# Substitutions in a minibinder against a barstar domain protein

The target was a barstar (barnase inhibitor) domain-containing protein from Streptosporangiaceae.

Target sequence, possibly one domain of the protein: MSRGTVEEVSARDVASRIGAATPHRLDGTRMTTSAEAMDAIVEALEPPGDGFRHNLDAFYDVLTDLSWLPPGEHLLVWSDPSALWSEDRSAYDAIRVVLAEAVADGSSGESFLSVLIMTD

Starting binder sequence: GLEKVKQLFEDNLREKQAYVEGLEKNPELKAFGRAVLERHKEEFDERASKVDPNNEEAVRELHILYVRLAPGFVRDMKKKRKAIEERERQ

Here is the predicted structure of the unmutated complex.
């Protein structure tokens, strides 16, 4: 059973869904390519040290590590996902698949990932 | 299109091959990584050979295959590394 979830929520419901979790907010208007989306997501999680390589393998690896984050649920709150969806549907689909795989696989520690996709 | 998906796969494969070739301190893991990547290339190339470039759904399905191979590679490499470390500890 996965600790984290991938959910679609409205702006009205975001605050209650966050609850005691740690939100990591993504500005989707700046996420219009695969590389921009991976950069934005990785930057929001603030991993320590050296450069993130812009490939799906490195992206998945970051999403399933989370060892640098405090214990508990870490929520990627993705506003305006339509920017990526409309500019590059294939990139949007790829990012969503990797996010879902990473959330389902989880991390070994006390920190874990969930994703909120805003519908409005 | 089809040629873009093939290019994405080949670029990603090249990066992973370079990573695997750099595993100087773990020759067993290096050999395992080579085998995994060989299997991924065979699977991708086989599926790609059957895709009609004008069939957008088939091209999209090939793209999804490529995307899923990335988590698969990372999972397999982590699992193998852990197994090697456990065996060497005993």
């Amino acid at each position: 059973m996965s600790r984290g979830t991938v959910e679609e929520v409205s702006a009205r419901d975001v605050a209650s869904r966050i609850g005691a979790a740690t939100p990591h907010r993504l500005d989707g208007t700046r996420m219009t390519t695969s590389a921009e989306a991976m950069d934005a997501i990785v930057e929001a999680l603030e991993p320590p040290g050296d450069g993130f390589r812009h490939n799906l393998d490195a992206f998945y690896d970051v999403l399933t590590d989370l060892s640098w984050l405090p214990p508990g649920e870490h929520l990627l709150v993705w506003s305006d996902p339509s920017a990526l969806w409309s500019e590059d549907r294939s990139a949007y689909d790829a990012i969503r698949v990797v996010l879902a795989e990473a959330v389902a696989d989880g991390s070994s520690g006390e920190s874990f990932l969930s994703v909120l996709i805003m519908t409005d | 299109g089809l040629e873009k998906v093939k290019q994405l796969f080949e670029d990603n494969l090249r990066e992973k091959q370079a990573y695997v070739e750099g595993l100087e301190k773990n020759p067993e893991l290096k050999a395992f990584g080579r085998a995994v990547l060989e299997r991924h290339k065979e699977e991708f190339d086989e599926r790609a050979s059957k895709v009609d470039p004008n069939n957008e759904e088939a091209v999209r399905e090939l793209h999804i295959l490529y995307v899923r191979l990335a988590p698969g590679f990372v999972r397999d490499m982590k699992k193998k590394r852990k197994a090697i470390e456990e065996r060497e500890r005993q």

All structures and changes in binding described here were predicted, not measured.

## Round 1: E15K+R75M

In the starting design, the first reference, binder E15 on helix 1 hydrogen-bonded to target N55, and R75 on helix 3 formed salt bridges with target E101 and D105. The E15K+R75M variant was predicted to perform far worse than the reference. It had no reliable bound structure. Reversing one charge and removing another may have disrupted polar pairing on both helices, though the effects could not be separated.

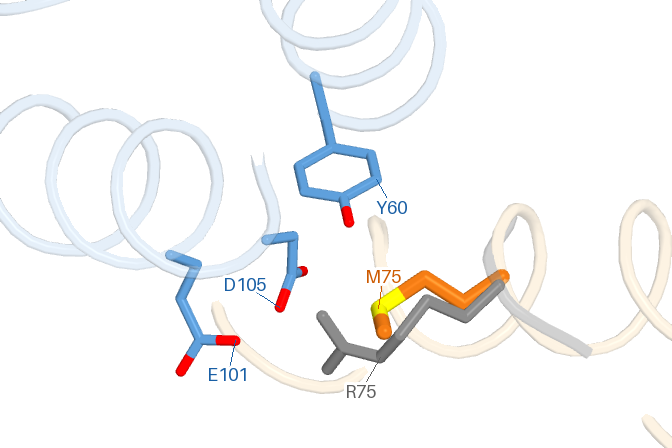
R75M near target Y60, E101 and D105, with the variant overlaid on the earlier design's pose (old side chain gray, new one orange, target residues blue). Dashes in these pictures mark polar contacts in a single prediction; the text follows the consensus of the predictions, so the two can differ.

## Round 2: V67K

Binder V67, on helix 3, sat against target L56, A94 and V97. Given V67K, the binder was expected to bind much more weakly than the reference. No dependable pose emerged. A long, charged lysine was probably hard to accommodate among these nonpolar side chains.

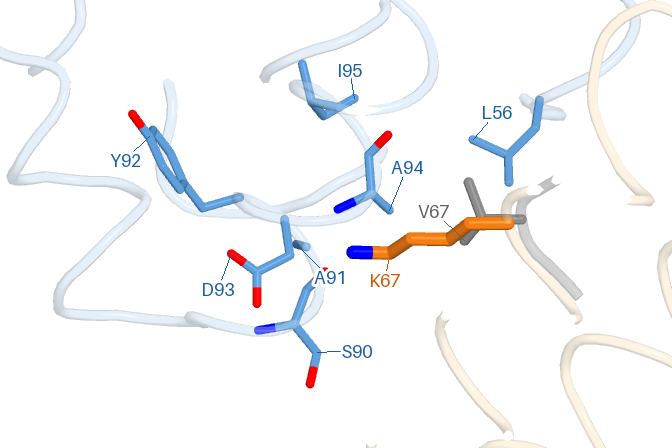
V67K overlaid on the earlier design's pose, near target L56, D93 and A94.

## Round 3: E15R

Binder E15, the hydrogen-bond partner of target N55, was changed alone. E15R was predicted to come out behind the reference. Its placement on the target was uncertain. The loop carrying N55 also held target R53, which may have made a positive charge unwelcome.

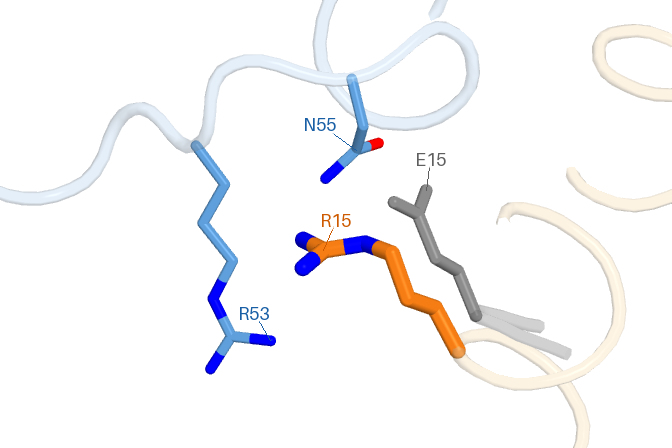
E15R with target R53 and N55.

## Round 4: V67A

Binder V67, which touched target L56, A94 and V97, became alanine. In the predictions, V67A appeared to boost binding greatly, and it became the new reference. A67 still met A94 and V97 but no longer reached L56. Together with the lysine result, this suggested a tight space, where a methyl group let the helix settle better than a branched valine did.

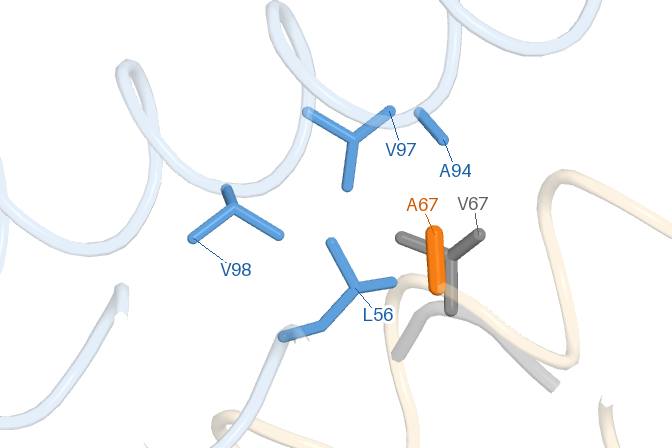
V67A with target L56, A94, V97 and V98.

## Round 5: E15D+R75T

In the new reference, binder E15 formed a salt bridge with target R53, while R75 still paired with target E101 and D105. The E15D+R75T variant was predicted to bind far less tightly. It could not be placed with confidence. Aspartate kept the charge with less reach, whereas threonine removed the charge and tends to fit helices poorly. Either could have been responsible, although both this round and round 1 gave up R75.

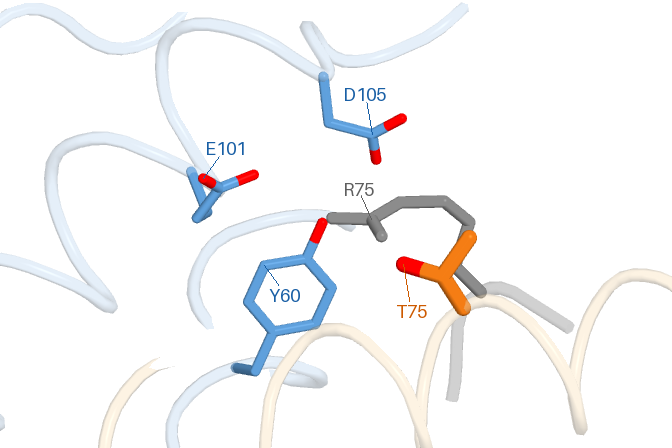
R75T with target Y60, E101 and D105.

## Round 6: A70Y

Binder A70, on helix 3, lay against target L56 and D57. Against the target, the modelled A70Y variant fared far worse than the reference. Its binding mode was unresolved. Alanine contacts imply a close approach, which probably left no room for an aromatic ring.

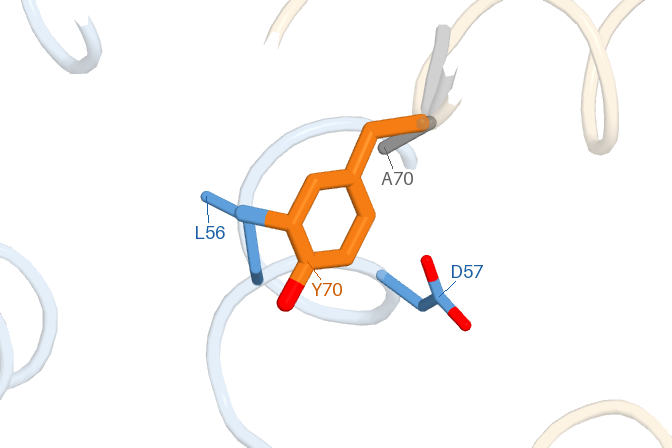
A70Y with target L56 and D57.

## Round 7: I64M+Y66E

On helix 3, binder I64 touched target V97, and Y66 rested on target L56. With I64M+Y66E, predicted binding fell far below that of the reference.

M64 kept V97 and reached target D93, but E66 only grazed L56. Elsewhere, binder H63 gained contact with target A94, while binder N12 lost its hydrogen bond to target D57 and binder R68 its salt bridge to target E101. Replacing the ring over L56 with a carboxylate, on an already acidic target surface, was a plausible cause, but neither substitution was tried alone.

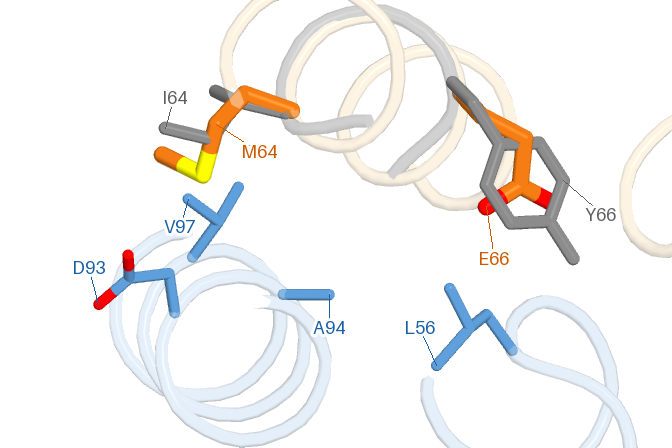
I64M+Y66E with target L56, D93, A94 and V97.

## Round 8: P71L

Binder P71, within helix 3, nestled against target Y60, V98 and E101. P71L was expected to finish behind the reference.

Leucine kept the same partners. Binder R60 and H63 gained contacts with target S90, including a hydrogen bond from H63, which also reached target A94. Binder A67, however, lost touch with target V97. Proline can bend a helix, so replacing it may have shifted helix 3 into a less favorable fit despite the added contacts.

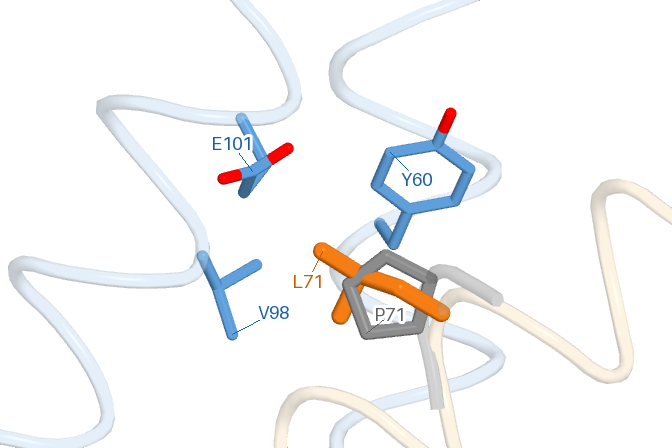
P71L with target Y60, V98 and E101.

## Round 9: R60K+A67G

Binder R60, on helix 3, only brushed target D93, while A67 fitted against target A94 and V97. R60K+A67G appeared to compromise predicted binding severely. No trustworthy complex was obtained. Glycine removed the methyl group and tends to destabilize helices, so position 67 may have become too small, although a contribution from R60K could not be excluded.

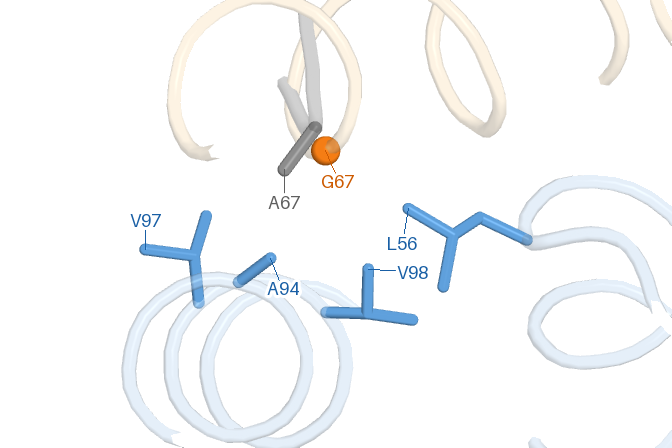
A67G with target L56, A94, V97 and V98.

## Round 10: A70R

Binder A70, next to target L56 and D57, became arginine. The A70R variant was predicted to hold the target far less tightly than the reference. Its pose was uncertain. Arginine could in principle have paired with D57, but its similar outcome to tyrosine suggested that size mattered more here than charge.

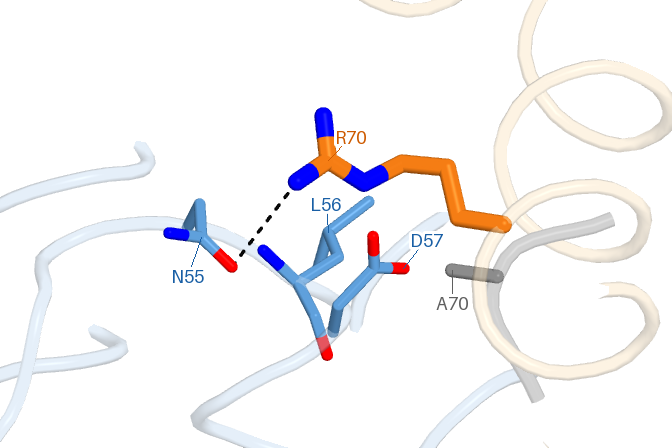
A70R with target N55, L56 and D57.

## Round 11: K16R+V74Y

Binder K16, on helix 1, lay against target D57 and formed a salt bridge with it. Binder V74, on helix 3, touched target D57 and Y60. The K16R+V74Y variant performed far worse than the reference in the predictions. It found no well-defined position on the target. Arginine preserved the charge, so crowding by tyrosine seemed the likelier cause, though this round could not establish that.

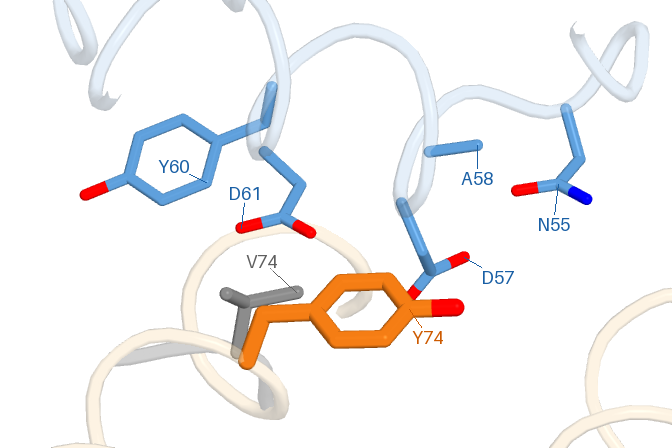
V74Y overlaid on the earlier design's pose, near target D57, Y60 and D61.

## Round 12: V74F

Binder V74, beside target D57 and Y60, was now changed alone. Given V74F, the binder was expected to bind far worse than the reference. The bound arrangement was again unreliable. An aromatic ring here was thus enough for a large predicted loss, supporting the idea that the space suited a compact side chain.

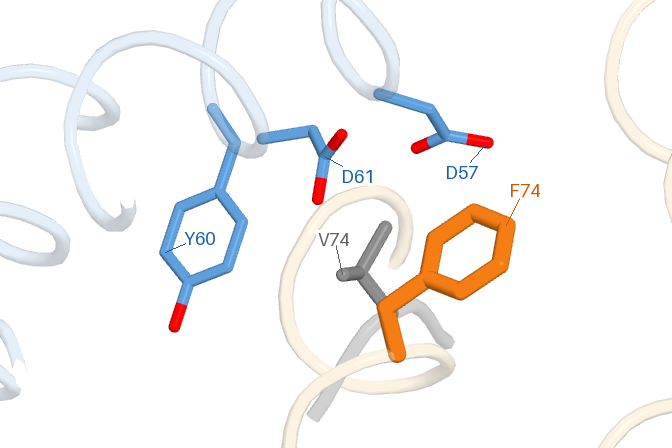
V74F with target D57, Y60 and D61.

## Round 13: Y66W

Binder Y66 rested its ring on target L56. Y66W was predicted to trail the reference. Tryptophan still lay against L56, so the contacts did not explain the decline. Its larger ring system may simply have fitted less well.

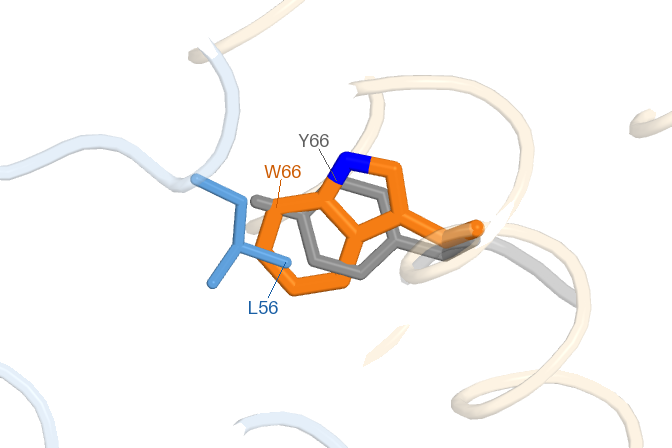
Y66W with target L56.

## Round 14: K78A

Binder K78, on helix 3, formed a salt bridge with target D61. K78A appeared to weaken computed binding sharply relative to the reference. Alanine made no persistent contact with the target. Because this substitution came alone, it gave fairly direct support for the value of a positive charge able to reach D61.

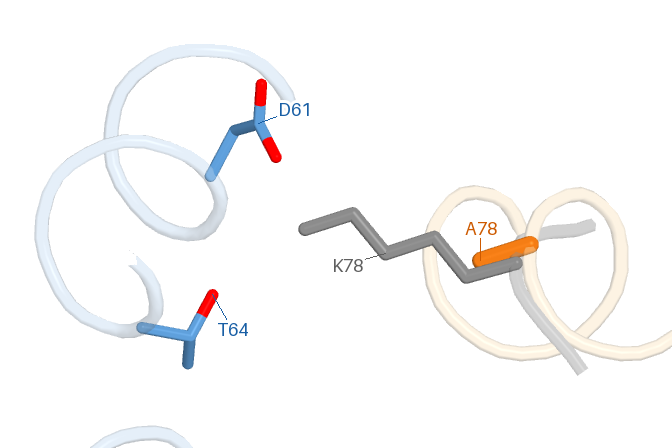
K78A with target D61 and T64.

## Round 15: H63L

Binder H63, on helix 3, touched target S90. The H63L variant was predicted to bind far more tightly than the reference and took its place, with A67 retained. Leucine kept the S90 contact and also lay against target D93. It may have fitted this part of the target helix better than the rigid histidine ring, and leucine also favors helix formation.

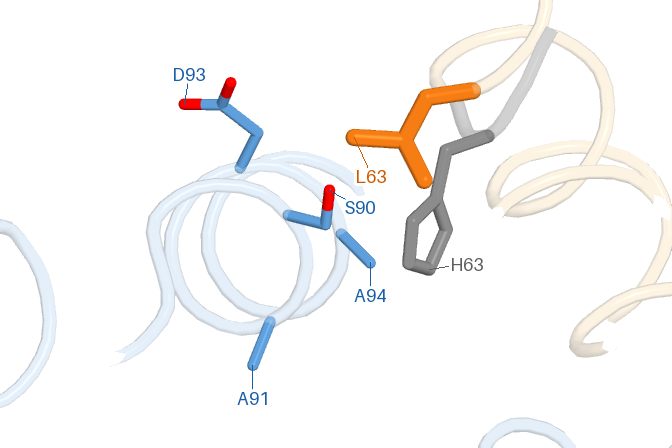
H63L with target S90, A91, D93 and A94.

## Round 16: K16R+L63N

Binder K16 was still salt-bridged to target D57, and L63 touched target S90 and D93. Against the target, K16R+L63N was predicted to perform better than the reference, and both substitutions were kept.

R16 preserved the contact and salt bridge with D57. N63 gave up D93 but stayed against S90 and hydrogen-bonded to its backbone. Elsewhere, binder N12 lost its hydrogen bond to target D57, binder V74 its contact with target D61, and binder R75 its contact with target Y60. The new hydrogen bond or arginine's broader charged group may have outweighed these losses, but neither substitution could be credited alone. Leucine and asparagine are similar in shape, so position 63 may have responded to shape more than to hydrophobicity.

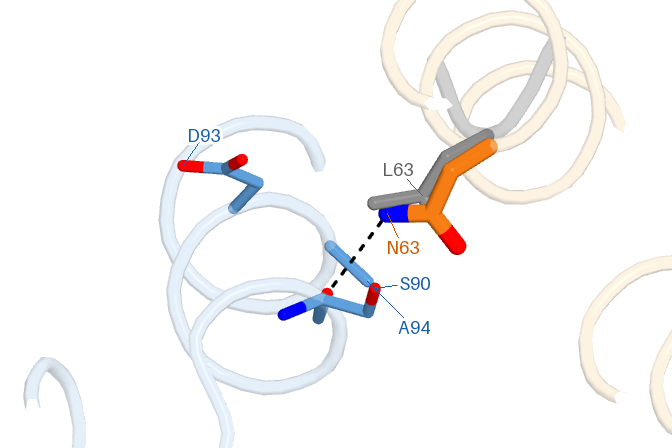
L63N with target S90, D93 and A94.

## The final design

The best design overall came from round 16 and differed from the start by K16R+H63N+V67A. It was predicted to bind far better than the starting design, with a confidently modelled interface.

Final binder sequence: GLEKVKQLFEDNLRERQAYVEGLEKNPELKAFGRAVLERHKEEFDERASKVDPNNEEAVRELNILYARLAPGFVRDMKKKRKAIEERERQ

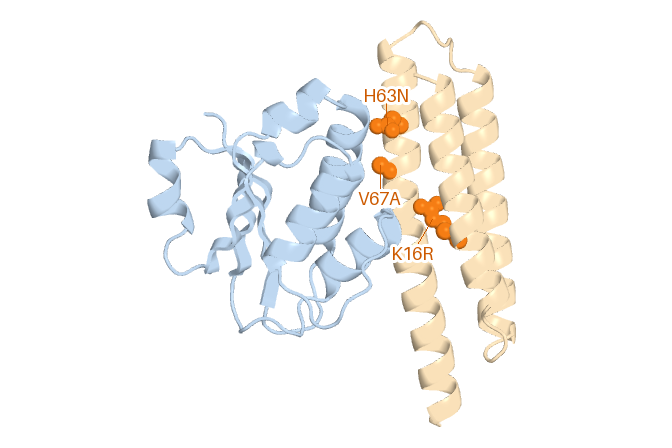
The whole final complex, with the target pale blue, the binder pale orange and the side chains that differ from the start as orange spheres.

## What the predictions favored against this target

Binder helix 3 carried most of the interface, and the predictions favored compact side chains at its center: A67 against target A94 and V97, A70 against L56 and D57, P71 against Y60, V98 and E101, and V74 against D57 and Y60. Beside them, binder Y66 covered target L56 and I64 met target V97. At binder position 63, facing target S90, leucine was preferred to histidine, and asparagine did better still when accompanied by R16.

Around this center, the predictions favored positive binder residues opposite the target's acids: R16 with D57, K78 with D61, R68 with E101, R75 with E101 and D105, and K4 with D88. Only K78 was tested by removing its charge alone. Positive charge did not suit every site, since glutamate was preferred to arginine at binder position 15, near target R53. Binder R60 also remained close to the like-charged target R89.

The substitutions to avoid, by these predictions, were bulky residues at binder positions 67, 70 and 74, alanine at 78 and, less severely, leucine at 71 and tryptophan at 66. Glycine at 67, glutamate at 66 and the loss of R75 were also suspect, although each was seen only alongside another substitution.